# Substitutions in a minibinder against a Ruminococcus XRE regulator

The starting design is an 84-residue minibinder that rests its second and third helices, with neighboring loops, against an XRE family transcriptional regulator from Ruminococcus. Every structure here is a model, and every effect on binding is computed rather than measured.

Starting design: GPSRAEIRRRKAAATRALARALAEIEPEQATFRQIRRIIYDVLFRHGVLDPVTVDRGLEAVHERFQQPGRPEGERAQILADAMQ

Target: MYRNLEAELSRYGIARKDIAAVLGLNVNTVSEKLSNPDRLKLKEAQTIRRTFFPKLTMEYLFDDGELSGKYQREA

Predicted complex (target, then binder):
């Protein structure tokens, strides 16, 4: 789950149909990709960012919690 | 901590390792999770893992993937330039 992306989409009233239009996909496909981190392509994520949130970073928008715990700061 | 020169050397080495890891990935099929995992692993192993460098890496890989028709070695150089 991309918690920050969902928060920003809600804040600015961006619907999954808006994302579907930009990506050239149907809404159900977009819903699956946003619910399943293994289904979202790098190109799709970047298109979402560049279209709707050009001032936000990919790391922020698509943080899914998977890797931050795994790579805890350990110098 | 490491000097700014040492950090630059580590980032250059990490960039070369990232280029090698990406060489077998089909750009149109690469998932966000796959690329993020590679970036985290490479940056961690080279001692330069931090949120800013991760974000720069994601941008750099995306820019590299937008160079269709270029040989893989030239796309690796584009990655290196974008990481700078």

Target residues are always labelled as such; all others belong to the binder. Ala30 and Phe32 form backbone hydrogen bonds with target Leu42 and Leu40, respectively, and the Phe32 ring lies among target Leu42, Ala45, Met58 and Phe62. On helix 2, Arg33, Arg36 and Arg37 face an acidic patch made of target Asp38, Asp64 and Glu66, while Tyr40, Phe44 and the loop residue Leu49 meet target Tyr71. Helix 3 runs from target Thr57 and Met58 across to target Leu42 and Gln46.

Each trial modifies the parent, meaning the best design so far.

## Helix 2 and its flanking loops

Problem: What does Gln29Glu do in the loop before helix 2?

Solution: Predicted affinity stays about level, and the parent is retained. Either side chain only grazes target Lys41, and the new negative charge forms no salt bridge with it.

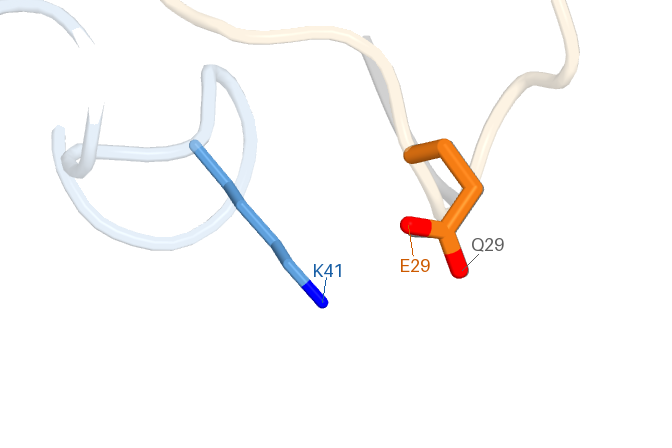
Gln29Glu beside target Lys41, with the old side chain in gray, the new one in orange and the target residue in blue. Only one of the repeated predictions is pictured each time, with dashes for its possible hydrogen bonds; the text follows the consensus of the predictions, so the two can differ.

Problem: How does the design fare with Arg36Met on helix 2 and Leu49Phe in the following loop?

Solution: Computed binding goes down sharply, so both are discarded. Arg36 forms a salt bridge with target Asp64 and leans on target Leu67; neutral methionine loses the bridge and scarcely reaches that leucine. Arg33 also stops packing against target Glu66. Phe49 touches target Tyr71 as leucine does. The visible losses lie around position 36, but the trial cannot assign the cost to either substitution.

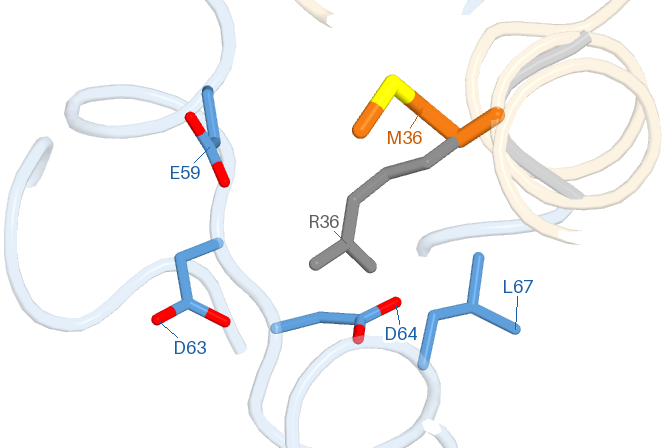
Arg36Met with target Glu59, Asp63, Asp64 and Leu67.

Problem: What follows from Tyr40Asn on helix 2 together with Gln67Ala in the loop after helix 3?

Solution: Predicted affinity rises, and this variant becomes the parent. The smaller asparagine gives up tyrosine's hydrogen bond and packing with target Glu59 but still meets target Leu67 and Tyr71. Asp41 gains a hydrogen bond to target Tyr71, and His62 gains contact with target Leu42. Removing the ring may let the surfaces settle differently, although position 67, which has no lasting target contact in either form, could contribute indirectly.

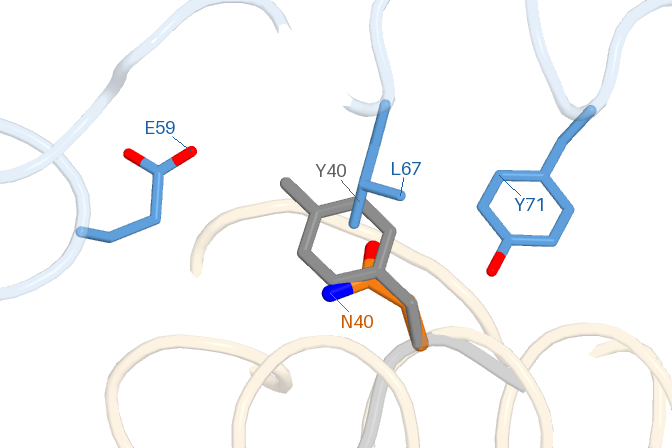
Tyr40Asn with target Glu59, Leu67 and Tyr71.

## Helix 3 and the loop before helix 2

Problem: Asp55Glu lengthens an acidic side chain on helix 3. What is the effect?

Solution: Computed binding is essentially unchanged, and Asp55 stays. Both residues hydrogen-bond to the backbone of target Met58 and Glu59, a role that suits a carboxylate. Both touch target Thr57, while other packing moves from target Glu59 to target Met58. Elsewhere, Arg36 gains contact with target Glu59, and His62 trades target Leu42 for a hydrogen bond to target Arg50.

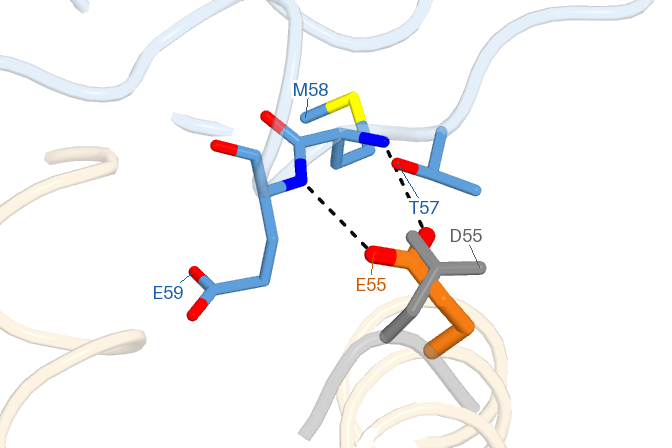
Asp55Glu with target Thr57, Met58 and Glu59.

Problem: What happens with Glu28Ser in the loop and His62Gln on helix 3?

Solution: The pair is predicted to weaken binding and is dropped. Serine exchanges the salt bridge to target Lys43 for a backbone hydrogen bond to target Lys41. Gln62 keeps histidine's contacts with target Leu42, Lys43 and Gln46. Farther off, Phe44 reaches target Arg73, but Asp41 loses its bond to target Tyr71. The lost polar contacts may explain the decline, though neither substitution is tested alone.

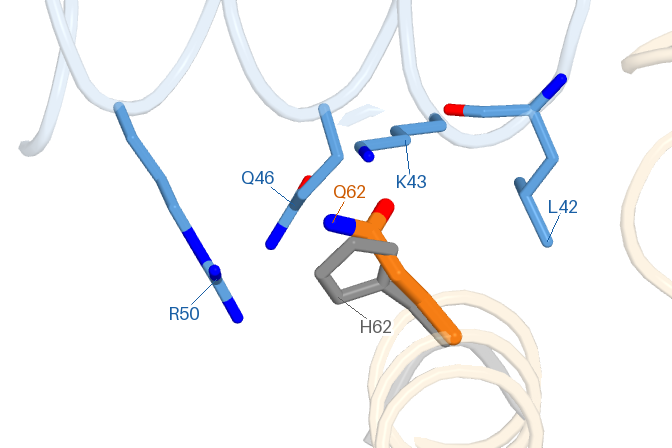
His62Gln with target Leu42, Lys43, Gln46 and Arg50.

Problem: How does Gln29Glu fare in the parent carrying Asn40 and Ala67?

Solution: The calculation shows no clear preference, so Gln29 remains. Glutamine and glutamate again just brush target Lys41, suggesting that mere proximity to an opposite charge is worth little here.

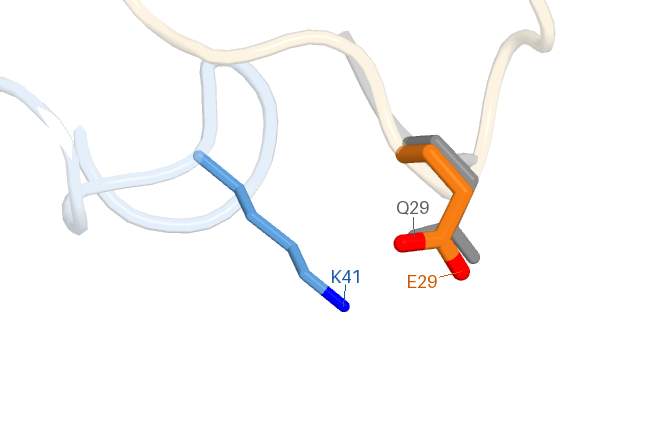
Gln29Glu near target Lys41.

## Around the hydrophobic patch

Problem: Arg36Glu reverses a charge on helix 2, and Leu58Phe adds a ring to helix 3. What results?

Solution: Predicted binding is about as strong as before, and neither is adopted. Glu36 still touches target Leu67 but loses the salt bridges to target Asp64 and Glu66 and a hydrogen bond to the backbone of target Phe62. Phe58 keeps target Met58 and swaps target Glu59 for the nonpolar target Leu42, while Asp55 loses its bond to the backbone of target Met58. The ring may offset these losses, or the Arg36 bridges may matter less than they appear to.

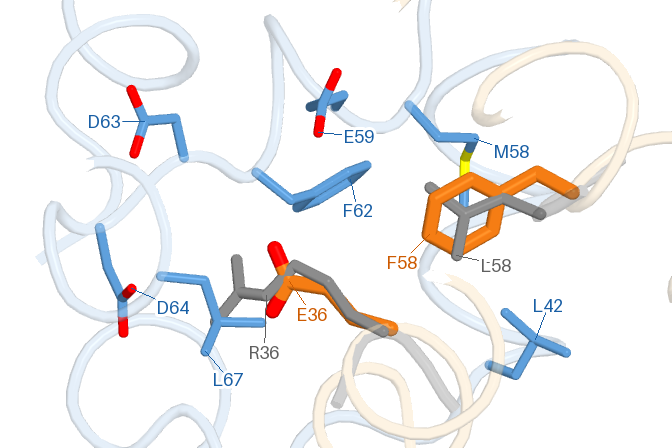
Arg36Glu and Leu58Phe with target Leu42, Met58, Glu59, Phe62, Asp63, Asp64 and Leu67.

Problem: What comes of combining Phe32Lys on helix 2 with Leu58Ile on helix 3?

Solution: The combination is strongly disfavored by the calculation, and the parent stands. The variant cannot be placed reliably on the target, so its contacts are unknown. In the parent, Phe32 nestles against target Leu42, Ala45 and Phe62, and Leu58 against target Met58 and Glu59. Putting a charge in the ring's nonpolar site is a plausible cause, but isoleucine may share responsibility.

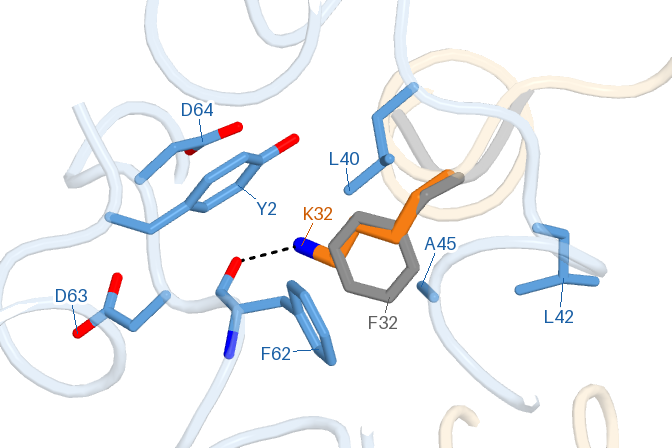
Phe32Lys with target Tyr2, Leu40, Leu42, Ala45, Phe62, Asp63 and Asp64.

Problem: Leu49Gly in the loop after helix 2 and Leu58Val on helix 3 both reduce size. How does the design respond?

Solution: Predicted affinity falls, so both leucines stay. Glycine has no side chain to lay against target Tyr71, and valine keeps target Met58 but no longer reaches target Glu59. Lost packing at either site could be responsible, as could a more flexible loop.

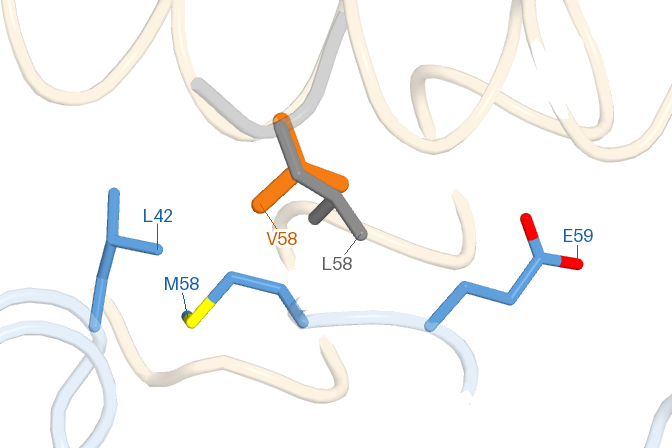
Leu58Val with target Leu42, Met58 and Glu59.

Problem: What does Ala30Leu do just before helix 2?

Solution: Predicted binding is much weaker, and alanine is kept. The backbone hydrogen bond with target Leu42 disappears, leaving leucine in only glancing contact with target Lys41. Thr31 and Phe32 gain packing, but Glu28 and Arg36 lose salt bridges to target Lys43 and Glu66, respectively. The larger side chain probably shifts the loop out of its backbone pairing.

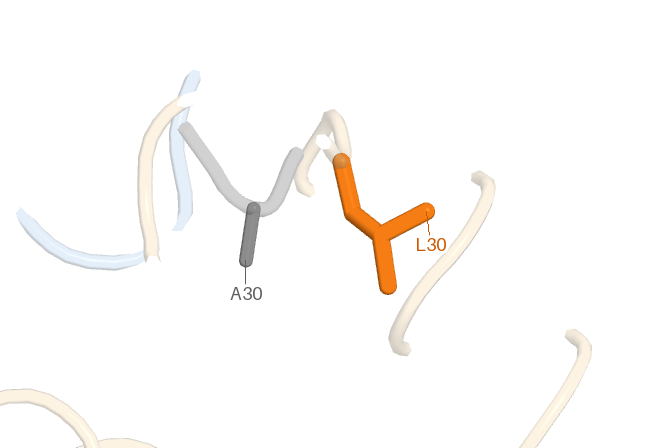
Ala30Leu, with no target residue near enough to be drawn.

## The acidic patch and the binder's periphery

Problem: Arg37Asn puts a neutral amide on helix 2. What is the outcome?

Solution: Computed binding goes up, and Asn37 joins the parent. Arginine's salt bridge and packing with target Glu66 give way to a hydrogen bond with the same residue, and Arg36 loses its bond to the backbone of target Phe62. These contacts do not obviously explain the gain. A shorter, neutral residue may cost less to immobilize, or ease repulsion from Arg33 and Arg36.

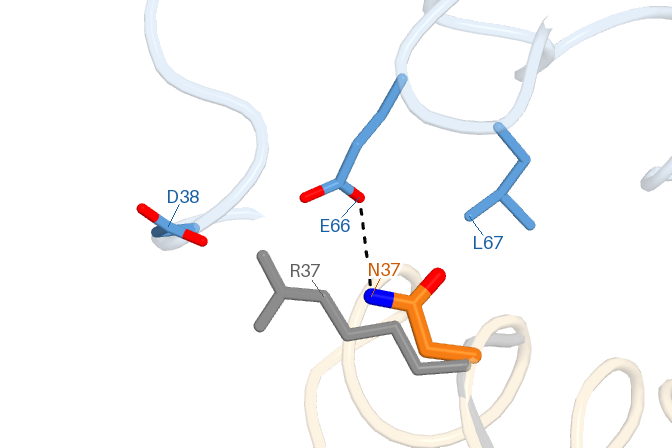
Arg37Asn with target Asp38, Glu66 and Leu67.

Problem: What is the effect of Ala19Arg on helix 1?

Solution: It is predicted to strengthen binding and is carried forward. Neither residue makes a persistent target contact, and the only addition is packing between binder Glu59 and target Met58. An indirect effect on the fold or overall charge is possible, but the contacts leave the cause open.

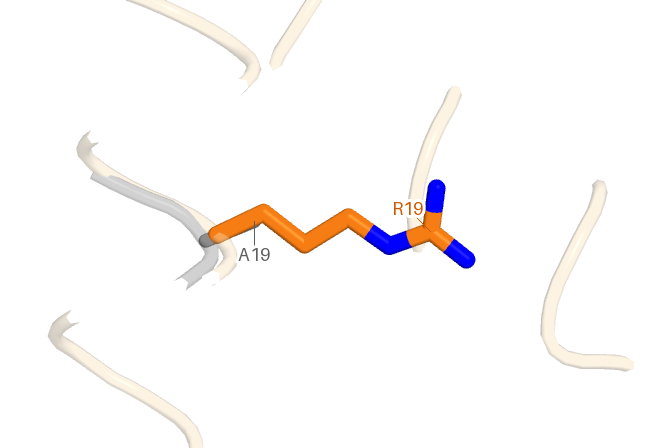
Ala19Arg, with no target residue within drawing range.

## Facing target Met58

Problem: How do Asp55Glu and Leu58Tyr fare together on helix 3?

Solution: Computed binding goes down, and the parent is unchanged. Glu55 preserves the bonds to the backbone of target Met58 and Glu59. Tyr58 keeps leucine's contacts, adding packing with target Leu42, a hydrogen bond to target Glu59 and a backbone hydrogen bond to target Gln46. However, Arg33 loses its bridge to target Asp64, and Asn37 its bond to target Glu66. Since Asp55Glu alone makes little difference in an earlier parent, tyrosine is the likelier cause, perhaps by displacing helix 2.

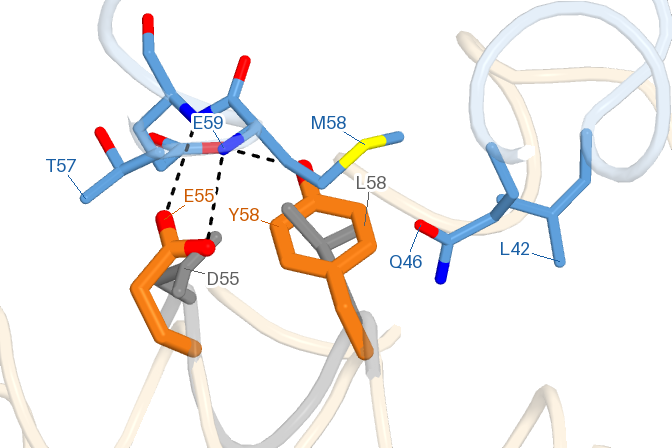
Asp55Glu and Leu58Tyr with target Leu42, Gln46, Thr57, Met58 and Glu59.

Problem: Phe32Trp enlarges the ring on helix 2. What follows?

Solution: Predicted affinity falls, so phenylalanine stays. Tryptophan keeps the backbone pairing with target Leu40 and contact with target Met58 and Phe62. It adds target Tyr2 and Glu59 and a hydrogen bond to the backbone of target Phe62, but leaves target Leu42 and Ala45. Asn37 and Asp55 lose hydrogen bonds to target Glu66 and Met58, respectively. The larger ring seems to fit the site less well.

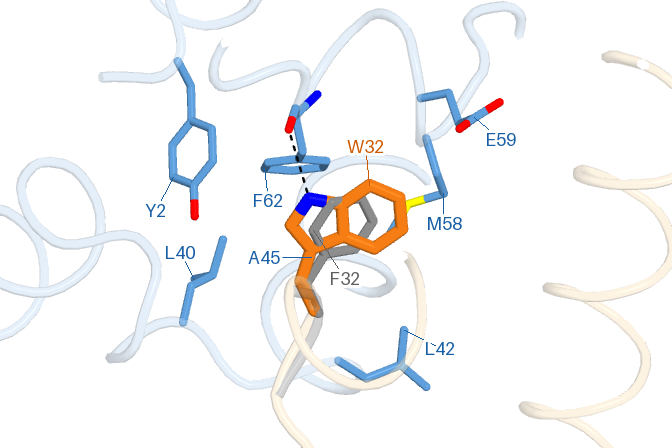
Phe32Trp with target Tyr2, Leu40, Leu42, Ala45, Met58, Glu59 and Phe62.

Problem: What does Phe32Leu do at the same site?

Solution: Predicted binding is weaker, and the substitution is set aside. Leucine retains the backbone pairing and touches target Leu42 and Phe62, but misses target Ala45 and Met58. Arg36 also shifts its salt bridging from target Asp64 and Glu66 to target Glu59. Leucine probably underfills a space that phenylalanine matches.

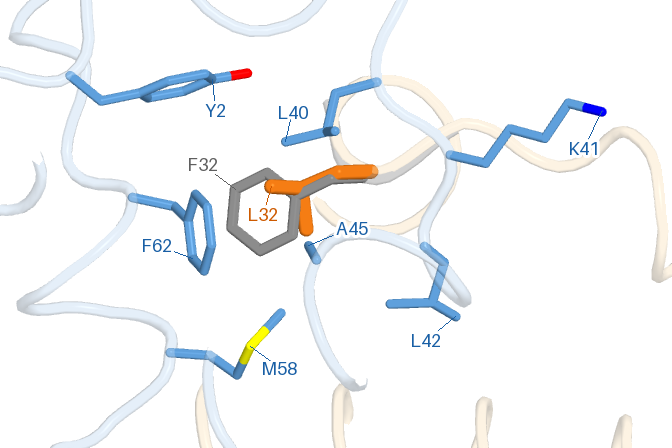
Phe32Leu with target Tyr2, Leu40, Lys41, Leu42, Ala45, Met58 and Phe62.

Problem: Asp55Val places a nonpolar side chain on helix 3. What happens?

Solution: Predicted affinity falls steeply, and Asp55 remains. No dependable bound arrangement emerges for the variant. Valine's side chain cannot reproduce aspartate's hydrogen bonds to the backbone of target Met58 and Glu59. Because glutamate keeps them and is tolerated on its own, their loss is the likely explanation.

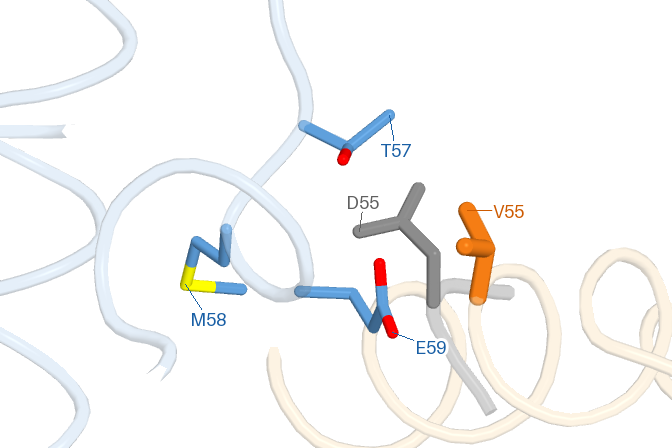
Asp55Val laid onto the parent's pose, with target Thr57, Met58 and Glu59.

## The whole interface

The best design carries Ala19Arg, Arg37Asn, Tyr40Asn and Gln67Ala. Its predicted binding is much stronger than that of the starting design, and its interface is modeled with confidence.

Final design: GPSRAEIRRRKAAATRALRRALAEIEPEQATFRQIRNIINDVLFRHGVLDPVTVDRGLEAVHERFQAPGRPEGERAQILADAMQ

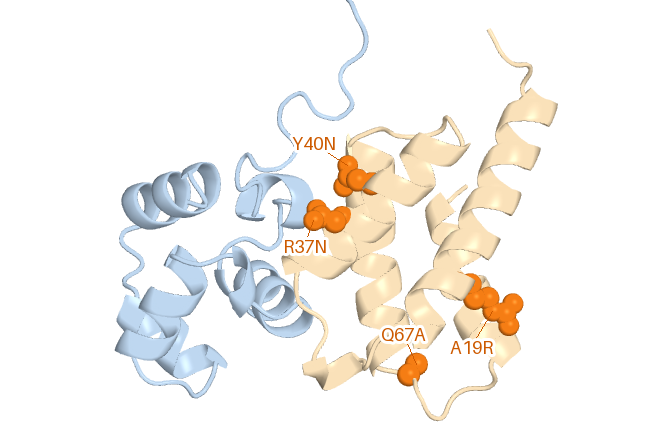
The final complex, with the target in pale blue, the binder in pale orange and side chains that differ from the start as orange spheres.

The predictions favor a binder anchored by phenylalanine at position 32, in preference to leucine or tryptophan, on the patch formed by target Leu42, Ala45, Met58 and Phe62. They also favor hydrogen bonds to the target's backbone, supported by a small residue at position 30 and a carboxylate at position 55. Bulk at 30, a nonpolar side chain at 55 and probably a charge at 32 are best avoided.

Paired substitutions give more tentative support to keeping Glu28 opposite target Lys43, Leu49 on target Tyr71, and leucine or perhaps phenylalanine at 58 against target Met58. Along helix 2, the favored design retains Arg33 and Arg36 at the acidic patch but uses compact asparagines at 37 and 40, the latter tested only alongside Ala67. Arg19 is favored without any lasting target contact. Larger side chains that add contacts while disrupting existing hydrogen bonds bring no predicted gain.